Q: The target is a protein adenylyltransferase from Pseudomonadota: MGREIRSVDIAKGGTRFCTCGRIDAEAQKIFDALQKDHWLSGLNKERFCEKLAEYYCELNMIHPFREGNGRVQRIFFEHLALSAGYELDWENVSRDEWIQANIDGVNVNYGPMEKIFKRIVRPL

The starting binder is a nanobody: EVQLVESGGRLVRTGGSLRLSCAASGFTSSIGYVGWFRQAPGKEREVVAAIILLLDRTWHADFVKGRFTISRDNAKNTVYLQMNSLKPEDTAVYYCAAVRLGSRLRSADYWGQGTQVTVSS

Structure prediction before any mutation:
């Protein structure tokens, strides 16, 4: 994988995460849910962070990325946030905190991820 | 290589309308957003509106919501900014910009030369 990520790679991940098989139906469920939630638009920061953490962790459970695919997922959610009027500033997130938040999310505990997003989400 | 050329800026009266165009070429699949920025004299450059290419969705800053609309015509490789109900505070140089996937919106990777919009009282 090169340094530069291309939109075709993310579109495959956005509509067909891990395109090596039959994962497309599960990814489509996430996009259908996002559309139903109006792409998280119109939410105040607190509610946006809550929903963002839920979707982020649900995607991890439904479409586990191979090693290295976490960057694609983060970029997808950066674009989702931008479309809703928010920017994500990842500089204040330690590796250990991020790993633990993802582990907790696998156990359906979205609190740690929500806490990270509340810290890094900025209005545009 | 990515090239962005703005046009359409001119003097208009308060309450008037204007359509800016950005001829875009050389876009690769690595471009995540394209948008309009503006800079008034003595002020920092600010994002006005953007097209989020991955999601095929648009975003508009609160200070232009309901007045400005970003759009694109893929057949013409052109991004537009329709500006209605113009106010003197909209006076600025307007820039078309493109941002690579993984880059920050405020640190756009490619910029046009700008087009001047002046709104008179």

A: Every structure and binding outcome here is predicted from a modelled interface, not measured.

Q: What does L101S do? In the binder's CDR3, this leucine lies against target residues I5, R6, S7, I75 and H79.

A: Predicted binding is about the same, so the parent sequence keeps leucine. The pose shifts and serine hydrogen-bonds to the target's H79, which may offset the lost packing.

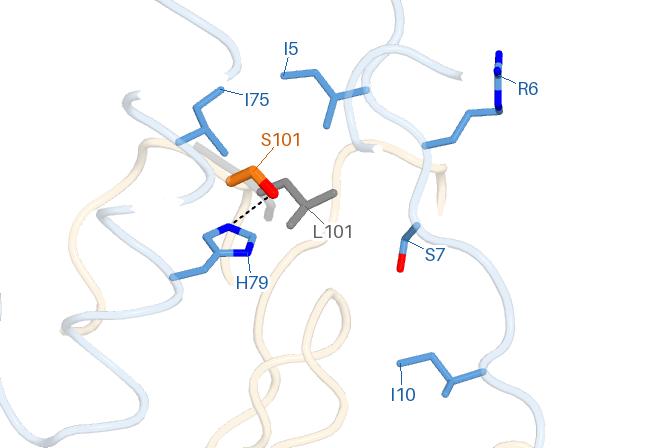
L101S near target I75 and H79, with the old side chain gray, the new one orange and target residues blue. Only one of the repeated predictions is pictured each time, with dashes for its possible hydrogen bonds; the text goes by what most predictions agree on, which may be fewer bonds.

Q: And L55F, in CDR2, where leucine touches the target's F76, H79 and L80?

A: This mutant is predicted to bind far worse. No reliable pose emerges, but the ring may be too bulky against this helical surface.

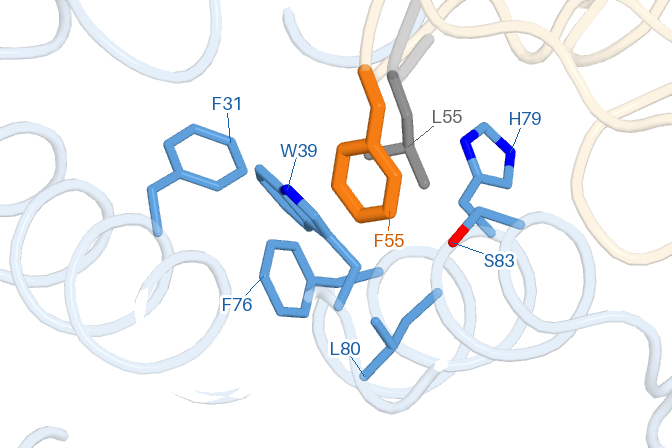
L55F beside target F76, H79 and L80.

Q: I52V shortens a CDR2 residue resting on target H79 and S83. What happens?

A: The predicted effect is strongly negative, leaving the binder's placement uncertain. In this parent sequence, the extra methyl group may be needed to reach the target.

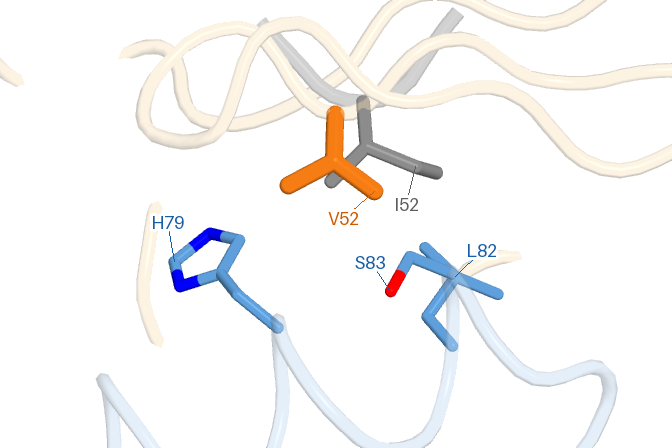
I52V with target H79, L82 and S83.

Q: What about G32R, at a CDR1 glycine that grazes target H79?

A: It is far less likely to bind, by the model, and has no dependable pose. There may be no room for arginine.

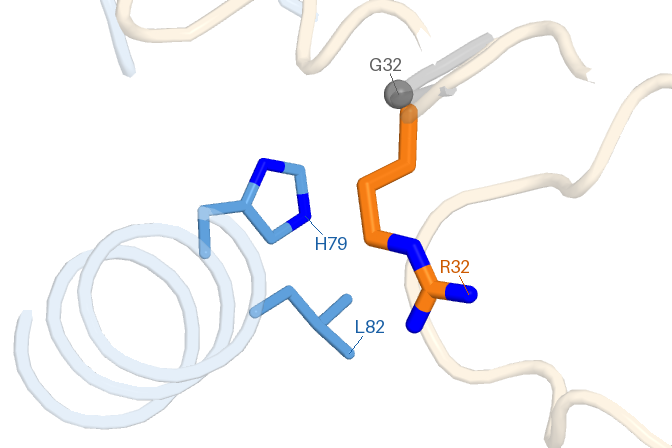
G32R overlaid on the parent pose, near target H79 and L82.

Q: R57 in CDR2 leans on the target's W39 and S83. How does R57N fare?

A: It is predicted to diminish binding sharply. The new contacts are uncertain, though asparagine probably lacks arginine's reach along the tryptophan.

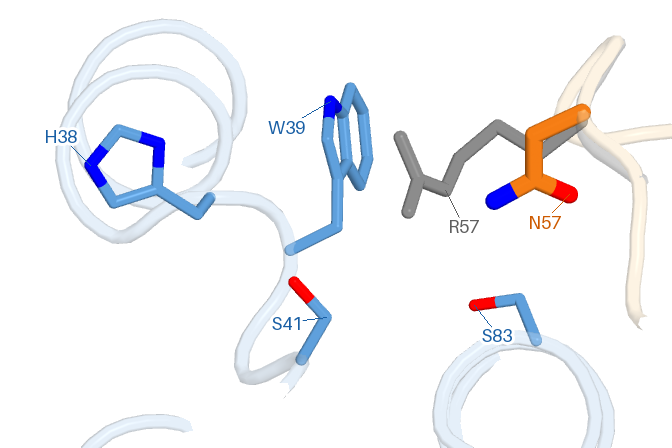
R57N overlaid on the parent pose, near target W39 and S83.

Q: Y33S removes a CDR1 ring that contacts target H79 and L82. What follows?

A: The mutant is predicted to bind better and becomes the parent sequence. Serine only brushes target L82, but the binder's I52 now meets that residue, its R100 forms a salt bridge with target E4, and its L105 gains a backbone hydrogen bond to target E87. Removing the ring may let the surrounding loops settle closer.

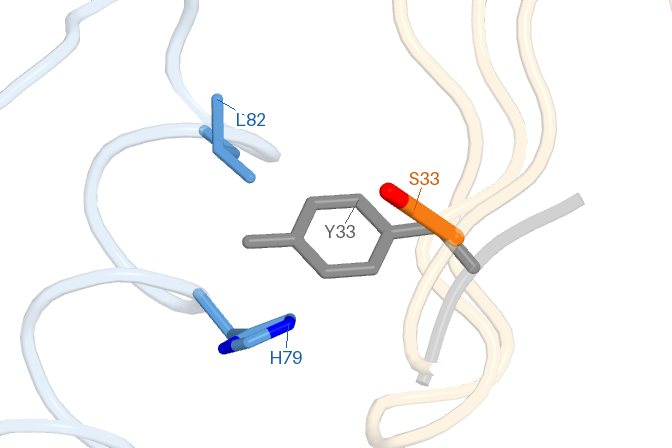
Y33S beside target H79 and L82.

Q: And R57W, replacing the arginine that rests on target W39 and S83?

A: The predicted effect is very negative, with no trustworthy pose. Since asparagine also fares poorly, the site may suit arginine's long, flexible, charged side chain.

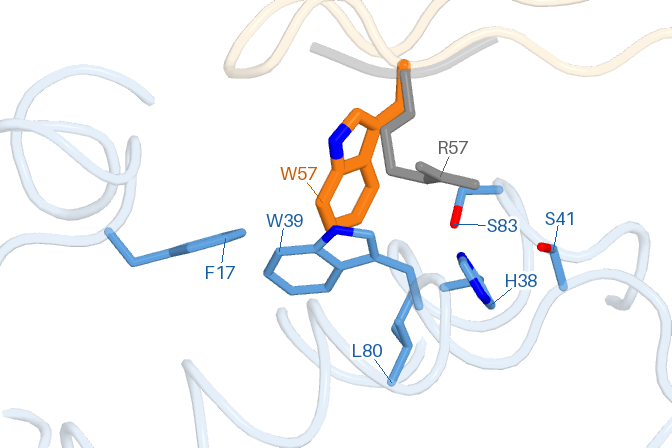
R57W overlaid on the parent pose, near target H38, W39 and S83.

Q: The binder's I52 now touches target H79, L82 and S83. What does I52L do?

A: It is predicted to bind worse. Leucine keeps target L82 and S83 but loses H79, which the binder's L55 picks up, and the hydrogen bond from binder L105 to target E87 disappears. Branching nearer the backbone may fit better here.

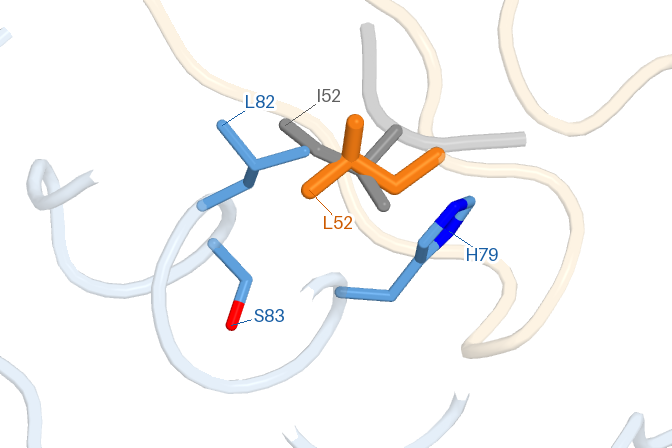
I52L against target H79, L82 and S83.

Q: Suppose I52V, at that same site, is paired with G102A, whose CDR3 glycine skims target I75, E78 and H79?

A: Together they are predicted to boost binding, and both enter the parent sequence. Valine retains target H79, L82 and S83, alanine just grazes target I75, and binder L105 loses its hydrogen bond to target E87. Valine was unfavorable earlier, so the binder's S33 or A102 may change its fit, but neither new mutation can be credited alone.

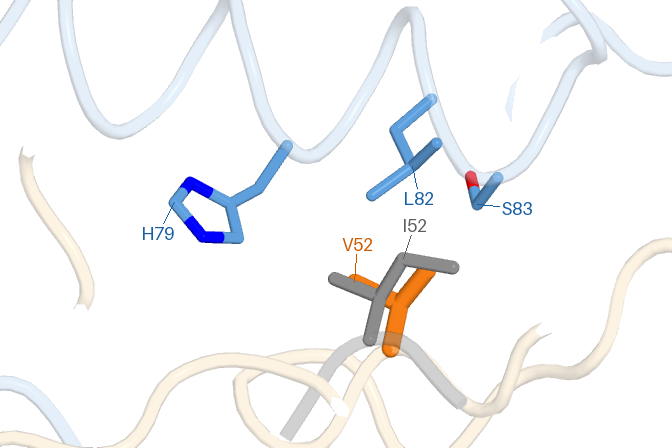
The pair's I52V mutation, with target H79, L82 and S83.

Q: What about L55W with D56F? The leucine now contacts target W39, F76 and L80, while the aspartate has no lasting contact.

A: By the model, this mutant is much less likely to bind, and it cannot be placed reliably. Tryptophan may crowd the site, though either mutation could be responsible.

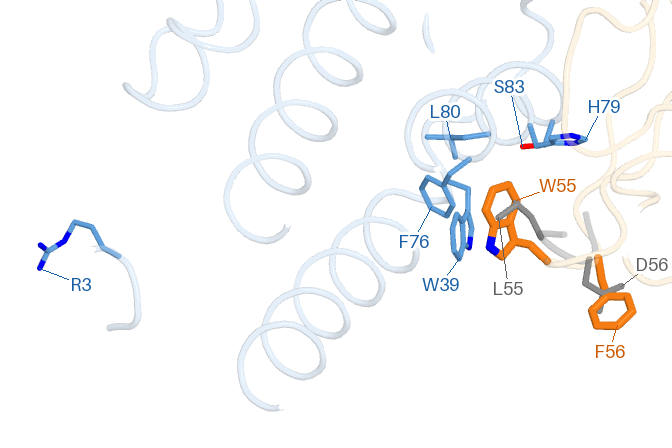
L55W and D56F near target R3, W39, F76 and L80.

Q: And D56G alone, at that same aspartate?

A: It is predicted to bind much worse, without a settled pose. Target contacts don't explain this; perhaps aspartate holds CDR2 in shape.

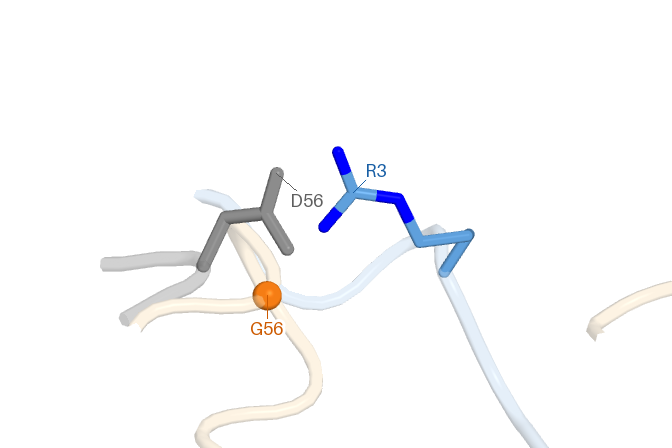
D56G overlaid on the parent pose, near target R3.

Q: How do S33K and L55Y fare together? The serine brushes target L82, and the leucine sits against target W39, F76 and L80.

A: They are predicted to diminish binding greatly, and no clear pose results. Both add bulk where space seems limited, but their effects can't be separated.

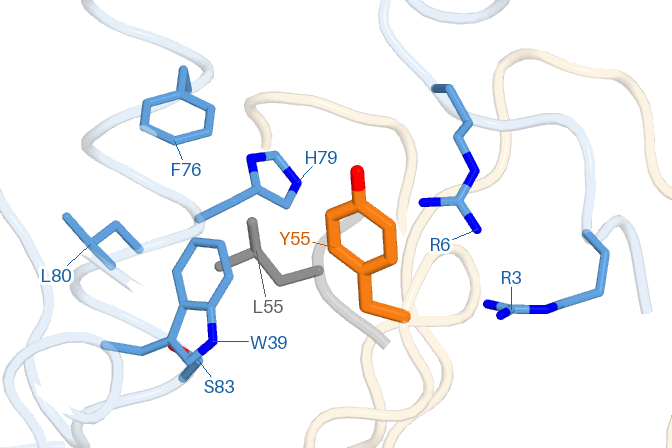
The pair's L55Y mutation overlaid on the parent pose, near target W39, F76 and L80.

Q: V34F changes a CDR1 residue with no consistent target contact. What is the result?

A: The predicted effect is positive, and the parent sequence takes it on. Phenylalanine makes no steady contact either, but the pose shifts: binder L101 and A102 pack against target I75, and framework V47 reaches target L124. The ring may act indirectly, repositioning the loops from within the nanobody.

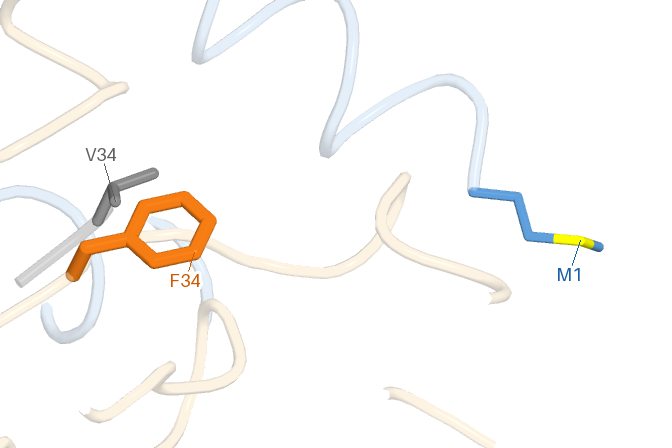
V34F shown with target M1.

Q: What of V52A with L105S? The valine touches target H79, L82 and S83, and the CDR3 leucine touches target L82 and L124.

A: The pair is predicted to bind far worse, with its placement unresolved. Both mutations trim nonpolar side chains around target L82, so lost packing from either is a plausible cause.

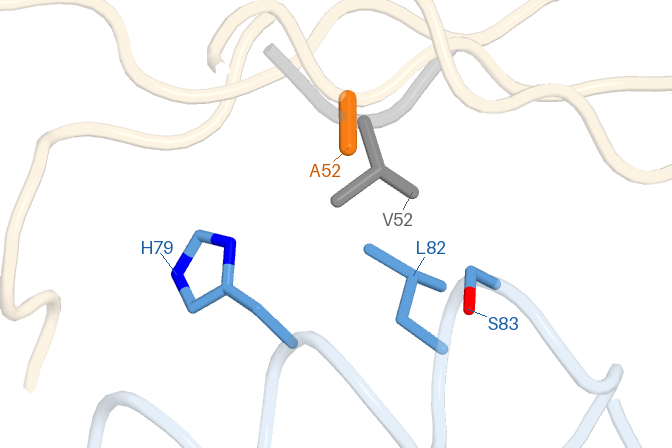
The pair's V52A mutation overlaid on the parent pose, near target H79, L82 and S83.

Q: And L54E with R57K? In CDR2, the leucine lies on target F76 and H79, and the arginine on target W39 and S83.

A: Binding is far less likely, by the model, and no credible pose appears. Burying glutamate against aromatic rings is probably costly, and lysine lacks arginine's flat tip, but neither mutation is tested alone.

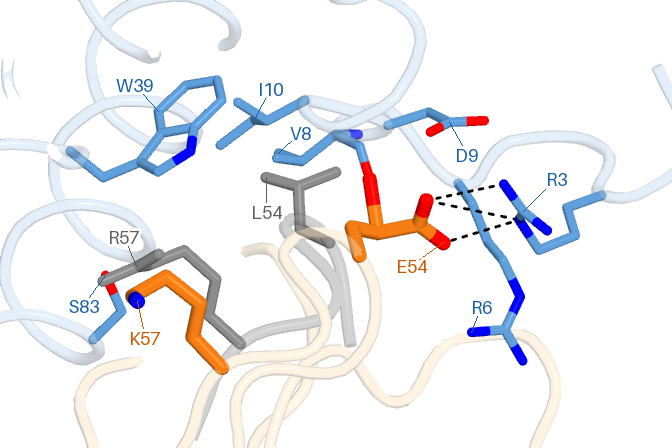
L54E and R57K with target R3, R6, W39 and S83.

Q: R106 in CDR3 meets target E87 through packing, a salt bridge and a backbone hydrogen bond, and also hydrogen-bonds to the backbone of target P123. What does R106N do?

A: Its predicted effect is strongly negative. Asparagine still touches and hydrogen-bonds to target E87, but the salt bridge and both backbone bonds vanish, and binder L101 and A102 lose their packing against target I75. Arginine's charge and length probably anchor the loop.

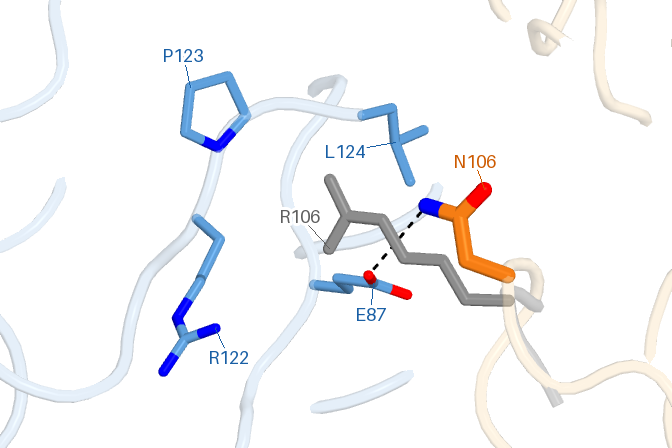
R106N beside target E87 and P123.

Q: Which design comes out best overall?

A: The one carrying Y33S, V34F, I52V and G102A is predicted to bind far better than the start, with moderate confidence in its interface. Its sequence is: EVQLVESGGRLVRTGGSLRLSCAASGFTSSIGSFGWFRQAPGKEREVVAAIVLLLDRTWHADFVKGRFTISRDNAKNTVYLQMNSLKPEDTAVYYCAAVRLASRLRSADYWGQGTQVTVSS

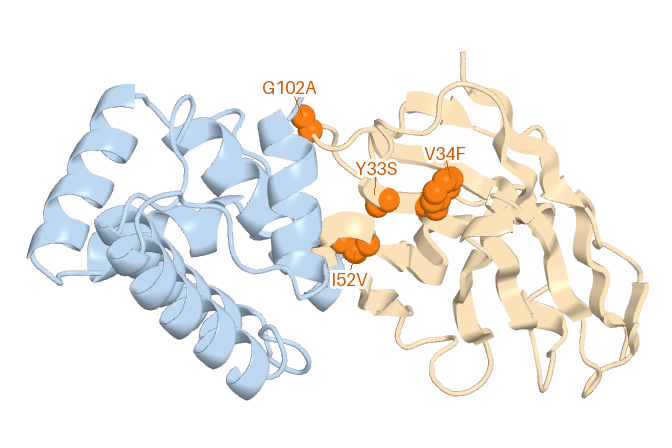
The final complex, with the target pale blue, the binder pale orange and mutated side chains as orange spheres.

Q: What does this target want from a binder?

A: The predictions favor modest nonpolar side chains against the target's helical stretch from I75 to S83, supplied by binder V52, L54, L55, L101, A102 and L105, although position 101 tolerates serine in the starting design. Binder V47 and W59 cover target L124. Arginine is favored at binder position 57, against target W39, and at 106, which joins binder R104 in engaging the target's acidic E87 and D89 patch. In support, the model prefers a binder with small S33, aromatic F34 and D56 retained.

The predictions disfavor aromatic rings at binder position 55, arginine at 32, leucine at 52, and the tested replacements of R57 and R106. Charge at 33 or 54 and trimming to A52 or S105 look unfavorable too, though only paired mutations suggest so. Each preference may depend on its neighbors, as the differing outcomes with V52 illustrate.